We start with a 92-residue minibinder that lays its strands and loops against a DUF3768 domain-containing protein from Alphaproteobacteria.

The target sequence, possibly one domain of the protein, is: MTNYKEQNTNILQSQIIVALNDRLRKYGVGGRIVMTQGIAALQQSVIHDIVQAIRSFNSFTEENDPHAEHDFGFVQIGQHSVFWKIDYYDESLSMHSPDKADPNVTVRVMTIMLADEY

The starting binder is: MSEEERRRIAEQARRLVEEVLREFGVEGELRRNPGGYSALSPVDDEGYILYIKALPDPRDDDYLEVRAYRYRPDEPPEIQVLAYFKRVKIER

Structure prediction before any mutation:
Amino acid sequence: MTNYKEQNTNILQSQIIVALNDRLRKYGVGGRIVMTQGIAALQQSVIHDIVQAIRSFNSFTEENDPHAEHDFGFVQIGQHSVFWKIDYYDESLSMHSPDKADPNVTVRVMTIMLADEY
Amino acid sequence: MSEEERRRIAEQARRLVEEVLREFGVEGELRRNPGGYSALSPVDDEGYILYIKALPDPRDDDYLEVRAYRYRPDEPPEIQVLAYFKRVKIER
């Protein structure tokens, strides 16, 4: 059985991860935002609506966000089915982050893509 | 995961990075990473670099994600467009 210190540390790390992910998604701060060429080819007004829908996304559930990290989601804009996801890399973007709760060793990258590109 | 399997995945990642270098007609220094491969081009005449990565998808370990970022190191845009994005099933 995990002791109290380990359980509390895991809870705090999860809360930190959510806060960092939400900050990037909502405000574009603390990471990089990229889109695929499929998204970039859409009309500017549609791209704007997609980005705004991602910023305001609030439909996290135990089913679609089982770790409560707010690192993946789906939005529908007109006929366009869009996924967004946040991934965690090391400082050189060469491997996965050694500690996704530590922004000093993590580069967060949010990717916006068409569902059929995923 | 065994060391042999990890090496095989890295070899697949290398081939994918090399294919992207050829597609863009650029040279780049290949570098093996713990989970895959990457390459970084020299800065071109317009001040851009091409950075290519092939790493396992953290959300689905049956796939490698191959990405290329083309950007000016001194002028990062607010939202970047990936120059290349493809998911490729890992050969096991």

Every structure here is modelled, and every verdict on binding is a prediction from that model, not a measurement.

In one part of the interface, binder residues 79 to 83 run alongside the target, with the backbone of Gln80 and Leu82 hydrogen bonded to that of a target strand at Ile33 and Met35. In another, binder Asn33, Pro34, Tyr51, Lys53 and Leu55 gather around the target loop from Ser92 to His96. There is also a charged patch, where binder Asp57, Arg59, Glu65 and Arg67 face target Asp71, Lys85 and Asp87. Each mutant is made from, and compared with, the best design so far, which we call the reference.

The first swap is Ser38Val, in the binder's second strand, where the serine has no consistent contact with the target. The modelled interface improves. The valine rests against target Ser94, and binder Asn33 gains a hydrogen bond to that residue's backbone, although Lys53, Asp57 and Pro58 give up contacts. Valine suits a strand, and probably fills a space that serine leaves open. This mutant becomes the reference.

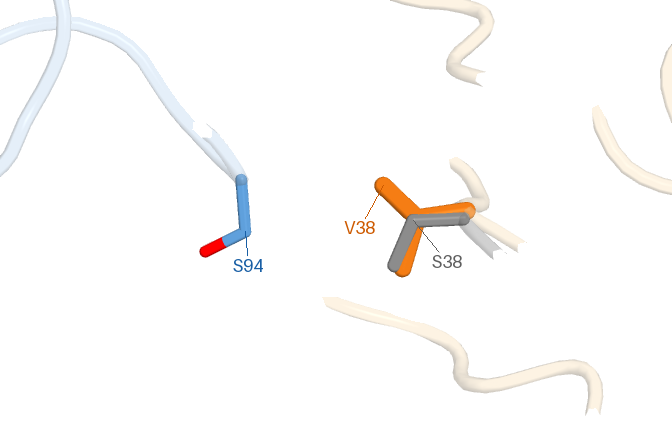
Ser38Val beside target Ser94, with the old side chain in gray, the new one in orange and the target in blue. Dashes in these pictures mark polar contacts in a single prediction; the discussion ignores those that don't recur across predictions.

Now take Gln80Leu. This loop glutamine pairs its backbone with target Ile33 and Met35. Predicted binding is greatly reduced, and the model can no longer place the binder reliably. Backbone contacts alone don't explain that, since leucine has the same backbone; perhaps its branched side chain sits awkwardly here.

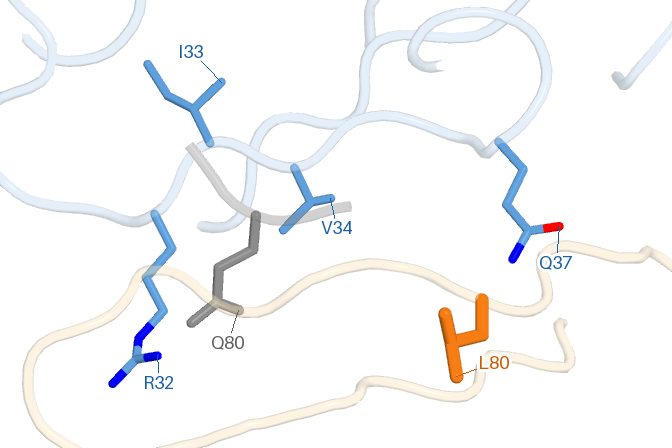
Gln80Leu laid onto the reference pose, with target Arg32, Ile33, Val34 and Gln37.

Next door, Val81Tyr replaces a valine that nestles among target Met35, Gln37 and Ala40. The swap is predicted to be severely damaging, and no convincing arrangement of the complex emerges. A tyrosine ring is probably too large for this spot and may push the paired backbones apart.

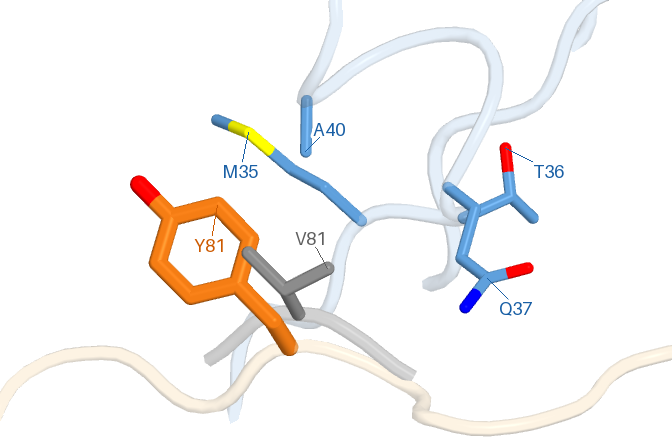
Val81Tyr with target Met35, Thr36, Gln37 and Ala40.

With Val38Ala, we shorten the side chain that leans on target Ser94. The modelled interface deteriorates. Alanine makes no lasting contact, and binder Lys53 loses its hydrogen bond to the backbone of target Leu93. Binder Asp57 and Pro58 recover their earlier contacts, but that does not compensate. Both serine and alanine fall short of valine, which suggests that this position needs enough bulk to reach the target loop.

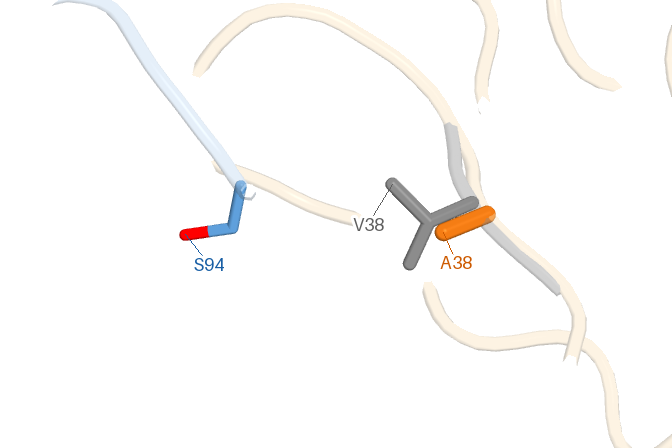
Val38Ala next to target Ser94.

The next mutant combines Lys53Arg and Asp57Lys. Lys53 lies against target Tyr89 and bonds to the backbone of Leu93, while Asp57, in a binder loop, only grazes target Tyr118. Together the swaps sharply reduce predicted binding, leaving the binder's placement uncertain. The broader arginine may fit poorly, or the new lysine may be repelled by target Lys85; this mutant cannot separate the two.

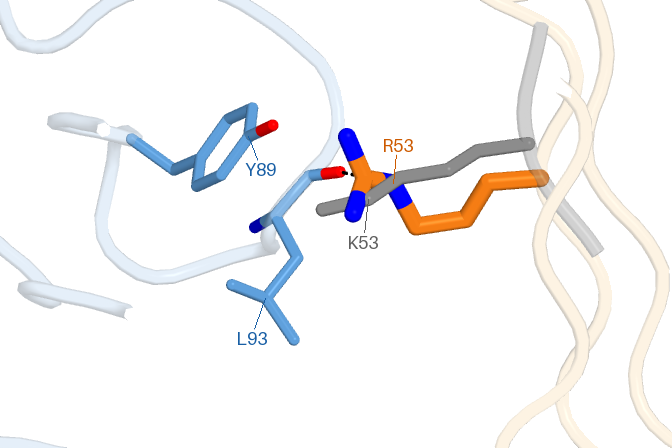
The Lys53Arg swap with target Tyr89 and Leu93.

In that same binder loop comes Arg59Ser. The arginine forms a salt bridge with target Asp71 and lies against Phe72. Here the modelled interface deteriorates badly. Serine finds a hydrogen bond to target Asp87, and binder Asp57 regains its salt bridge with Lys85. However, binder Leu55 comes away from target Tyr89 and Met95, and Pro56 loses its backbone bond to target His96. The long, positive side chain seems to anchor the loop and steady the strand leading into it.

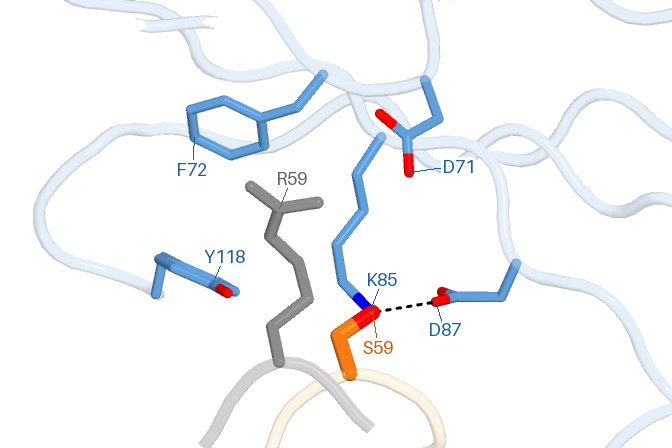
Arg59Ser among target Asp71, Phe72, Lys85, Asp87 and Tyr118.

Pro34Phe changes a loop proline that sits against target Met95. This is predicted to be highly damaging, with no dependable model of the bound state. Both residues offer a nonpolar surface, so the likely trouble is the larger ring, or the loss of the backbone restraint that proline provides.

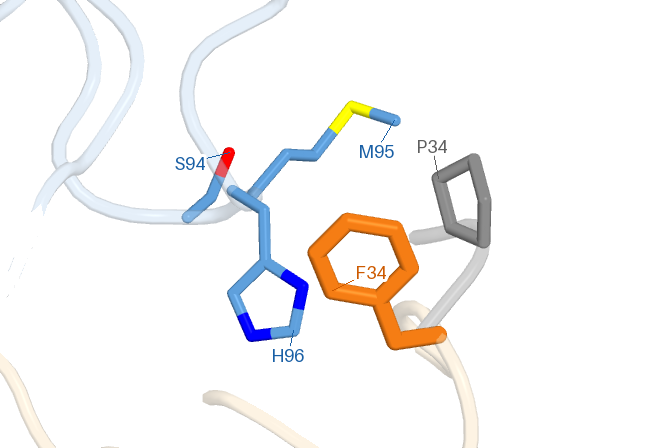
Pro34Phe beside target Ser94, Met95 and His96.

Consider Leu82Ile. The leucine touches target Val34 and pairs its backbone with Met35. Predicted binding is reduced. Isoleucine keeps those interactions, and binder Asp57 even adds a hydrogen bond to target Tyr118, so the contacts don't account for the loss. Moving the branch closer to the backbone may simply make a less comfortable fit.

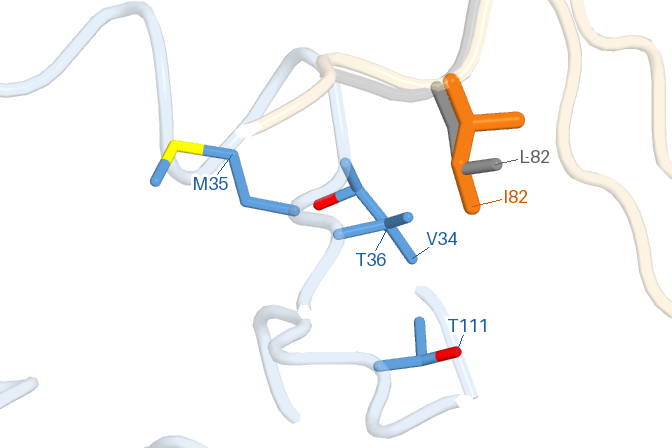
Leu82Ile with target Val34, Met35, Thr36 and Thr111.

Asp57Ala trims the aspartate that brushes target Tyr118. The modelled interface deteriorates severely. Alanine has no stable partner on the target, binder Lys53 loses its bond to the Leu93 backbone, and binder Leu55 parts from Tyr89 and Met95. Because the losses fall on its neighbours, we can infer that the aspartate helps shape this stretch of the binder, despite touching so little itself.

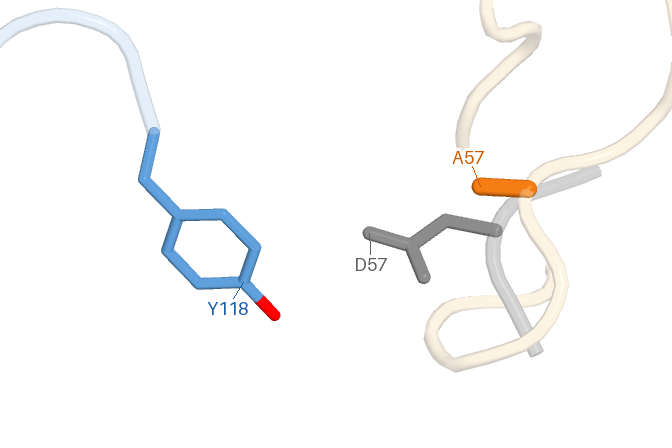
Asp57Ala near target Tyr118.

Asp57Trp puts a large aromatic ring in place of that same light contact with target Tyr118. Predicted binding is greatly reduced, and the binder has no well-defined position. Alanine and tryptophan each do harm alone, and lysine is part of a damaging pair, so the loop appears to favor something short and acidic, perhaps helped by the nearby positive charge of target Lys85.

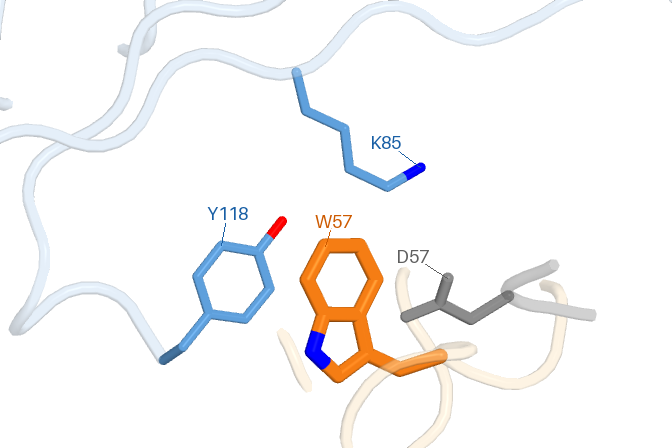
Asp57Trp with target Lys85 and Tyr118.

Over in the backbone-paired segment, Ile79Ser replaces a side chain that lies against target Ile33. The swap is predicted to be damaging. Serine hardly reaches Ile33, and binder Leu55 loses touch with target Ser94. A small polar group is presumably a poor substitute where two hydrocarbon side chains meet.

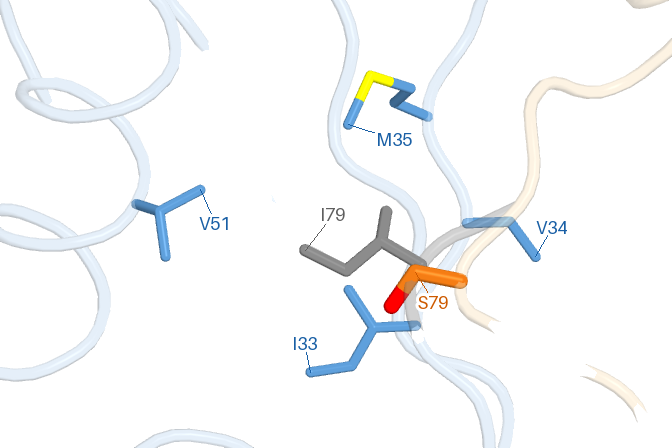
Ile79Ser with target Ile33, Val34, Met35 and Val51.

Arg67Lys and Leu82Val come together in one mutant. Arg67, on the fourth strand, forms a salt bridge with target Asp87, touches and hydrogen bonds to Thr111, and sits near the like charge of Lys85. Leu82 meets target Val34 and the Met35 backbone. The modelled interface deteriorates drastically, to the point that no reliable complex remains. Valine branches as isoleucine does, which makes position 82 a suspect, but neither swap is tested alone.

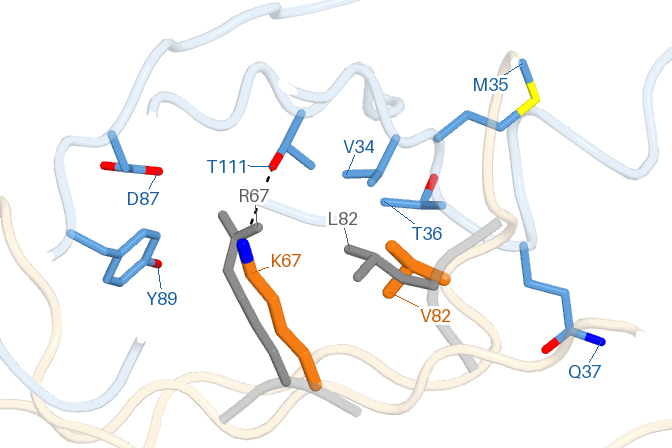
Arg67Lys and Leu82Val with target residues including Val34, Met35, Asp87 and Thr111.

Leu82Gly removes the side chain that meets target Val34, at a position whose backbone pairs with Met35. It is predicted to be very damaging, and the model settles on no clear binding mode. Glycine offers no side-chain packing and adds flexibility, which probably loosens the backbone pairing as well.

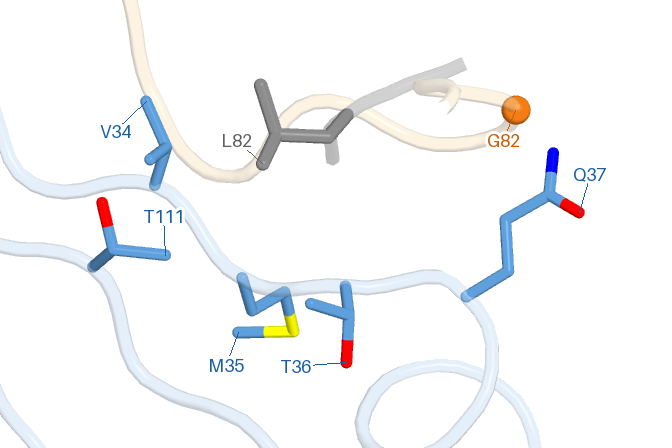
Leu82Gly laid onto the reference pose, with target Val34, Met35, Thr36, Gln37 and Thr111.

Now we pair Glu78Asp with Gln80Met. Glu78 just skims target Ile33, and Gln80 makes its backbone bonds to Ile33 and Met35. Predicted binding is essentially unchanged, and the reference stays as it is. The new residues keep the same contacts. Glutamine is therefore not indispensable at 80, at least alongside Asp78. Methionine may pass where leucine does not because it shares glutamine's slender, flexible stem.

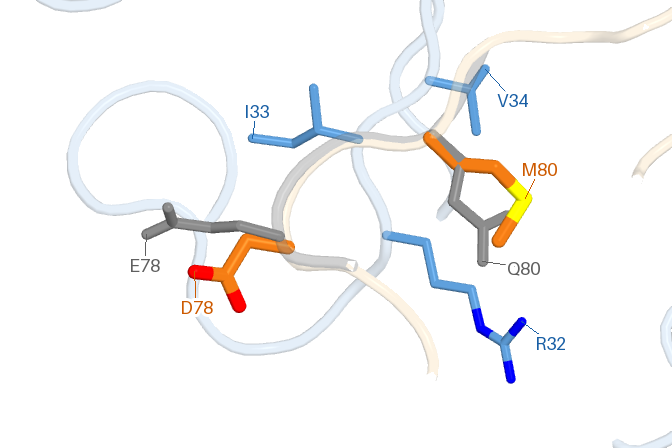
Glu78Asp and Gln80Met beside target Arg32, Ile33 and Val34.

Arg67His replaces the arginine that bridges to target Asp87, bonds to Thr111 and lies close to Lys85. The swap is predicted to be advantageous. Histidine makes only glancing contact with target Tyr89 and Thr111, but its neighbours adjust. Binder Lys53 trades its bond to the Leu93 backbone for one to Tyr89, and both Lys53 and binder Tyr69 now press against Leu93. A compact, mostly neutral ring may ease repulsion from Lys85 and let the sheet settle closer, outweighing the lost salt bridge. His67 joins Val38 in the reference.

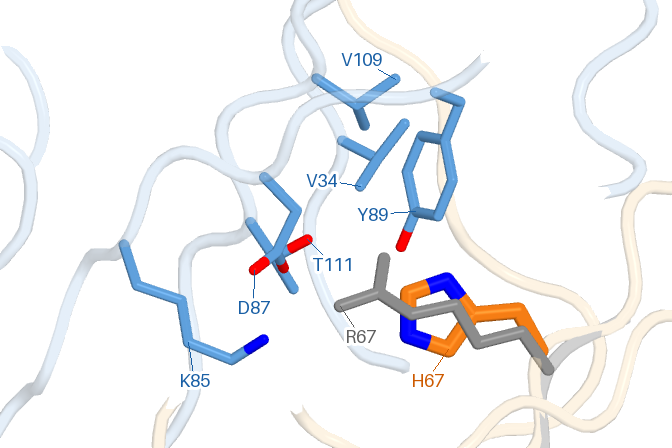
Arg67His among target Val34, Lys85, Asp87, Tyr89, Val109 and Thr111.

Another mutant carries Asn33Thr and Glu78Leu. Asn33, on the first strand, hydrogen bonds to the backbone of target Ser94, while Glu78 lightly brushes target Ile33 and Arg55. Predicted binding is improved. Threonine keeps the hydrogen bond and adds packing against Ser94, whereas leucine still only grazes Ile33. Binder Leu55 and Arg59 lose contact with target His96 and Phe72, respectively. The threonine's closer fit is a plausible explanation, but the credit belongs to the pair, and both enter the reference.

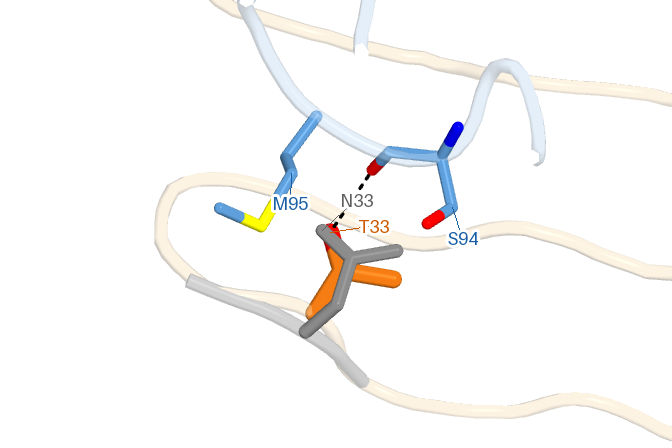
The Asn33Thr swap with target Ser94 and Met95.

On this updated reference we revisit Gln80Leu. The glutamine now hydrogen bonds to target Arg32, besides pairing with the backbone of Ile33 and Met35. The modelled interface deteriorates steeply, again without a trustworthy placement. Losing the Arg32 bond may contribute, but leucine also does great harm without that bond at stake, so its shape remains the likelier cause.

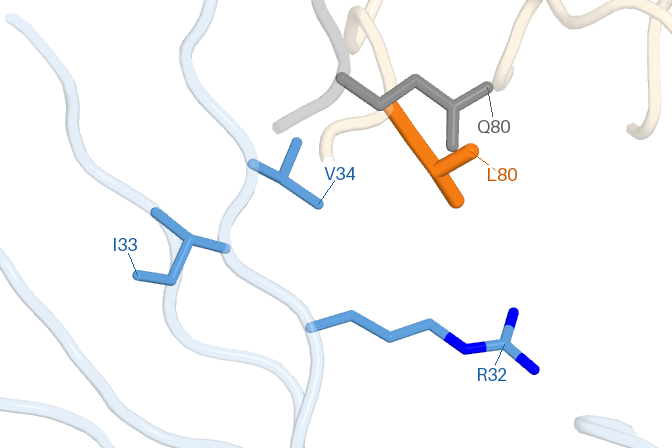
Gln80Leu with target Arg32, Ile33 and Val34.

The best design overall thus carries Asn33Thr, Ser38Val, Arg67His and Glu78Leu. Its predicted binding is greatly improved over the start, and its interface is modelled with confidence.

Its sequence is: MSEEERRRIAEQARRLVEEVLREFGVEGELRRTPGGYVALSPVDDEGYILYIKALPDPRDDDYLEVHAYRYRPDEPPLIQVLAYFKRVKIER

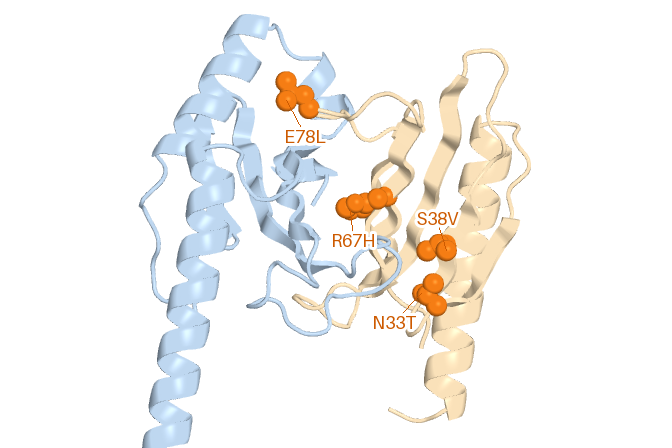
The whole final complex, with the target in pale blue, the binder in pale orange and the side chains that differ from the start as orange spheres.

So what does this target want? Along its strand at Ile33 to Met35, the predictions favor backbone pairing supported by closely fitted binder side chains: a hydrophobic isoleucine at 79, a slender glutamine or possibly methionine at 80, a compact valine at 81 and leucine at 82. Binder Phe85 extends that surface toward target Met113, though it is never varied.

Around the target's Ser92 to His96 loop, they favor snug packing by modest side chains, with valine at binder position 38, proline at 34 and threonine at 33, the last tested only together with Leu78. Binder Tyr51, Lys53, Leu55 and Tyr69 complete this cradle. At the charged patch, they favor keeping the binder's short, acidic Asp57 and long, basic Arg59, with histidine in place of arginine at 67.

The predictions argue against bulky rings at binder positions 34, 57 and 81, against shrinking 38, 57, 59, 79 or 82, and against leucine at 80 or branching next to the backbone at 82. They also favor judging a residue by its effect on its neighbours, since a side chain that hardly meets the target can matter greatly, while one that makes a salt bridge can be worth replacing.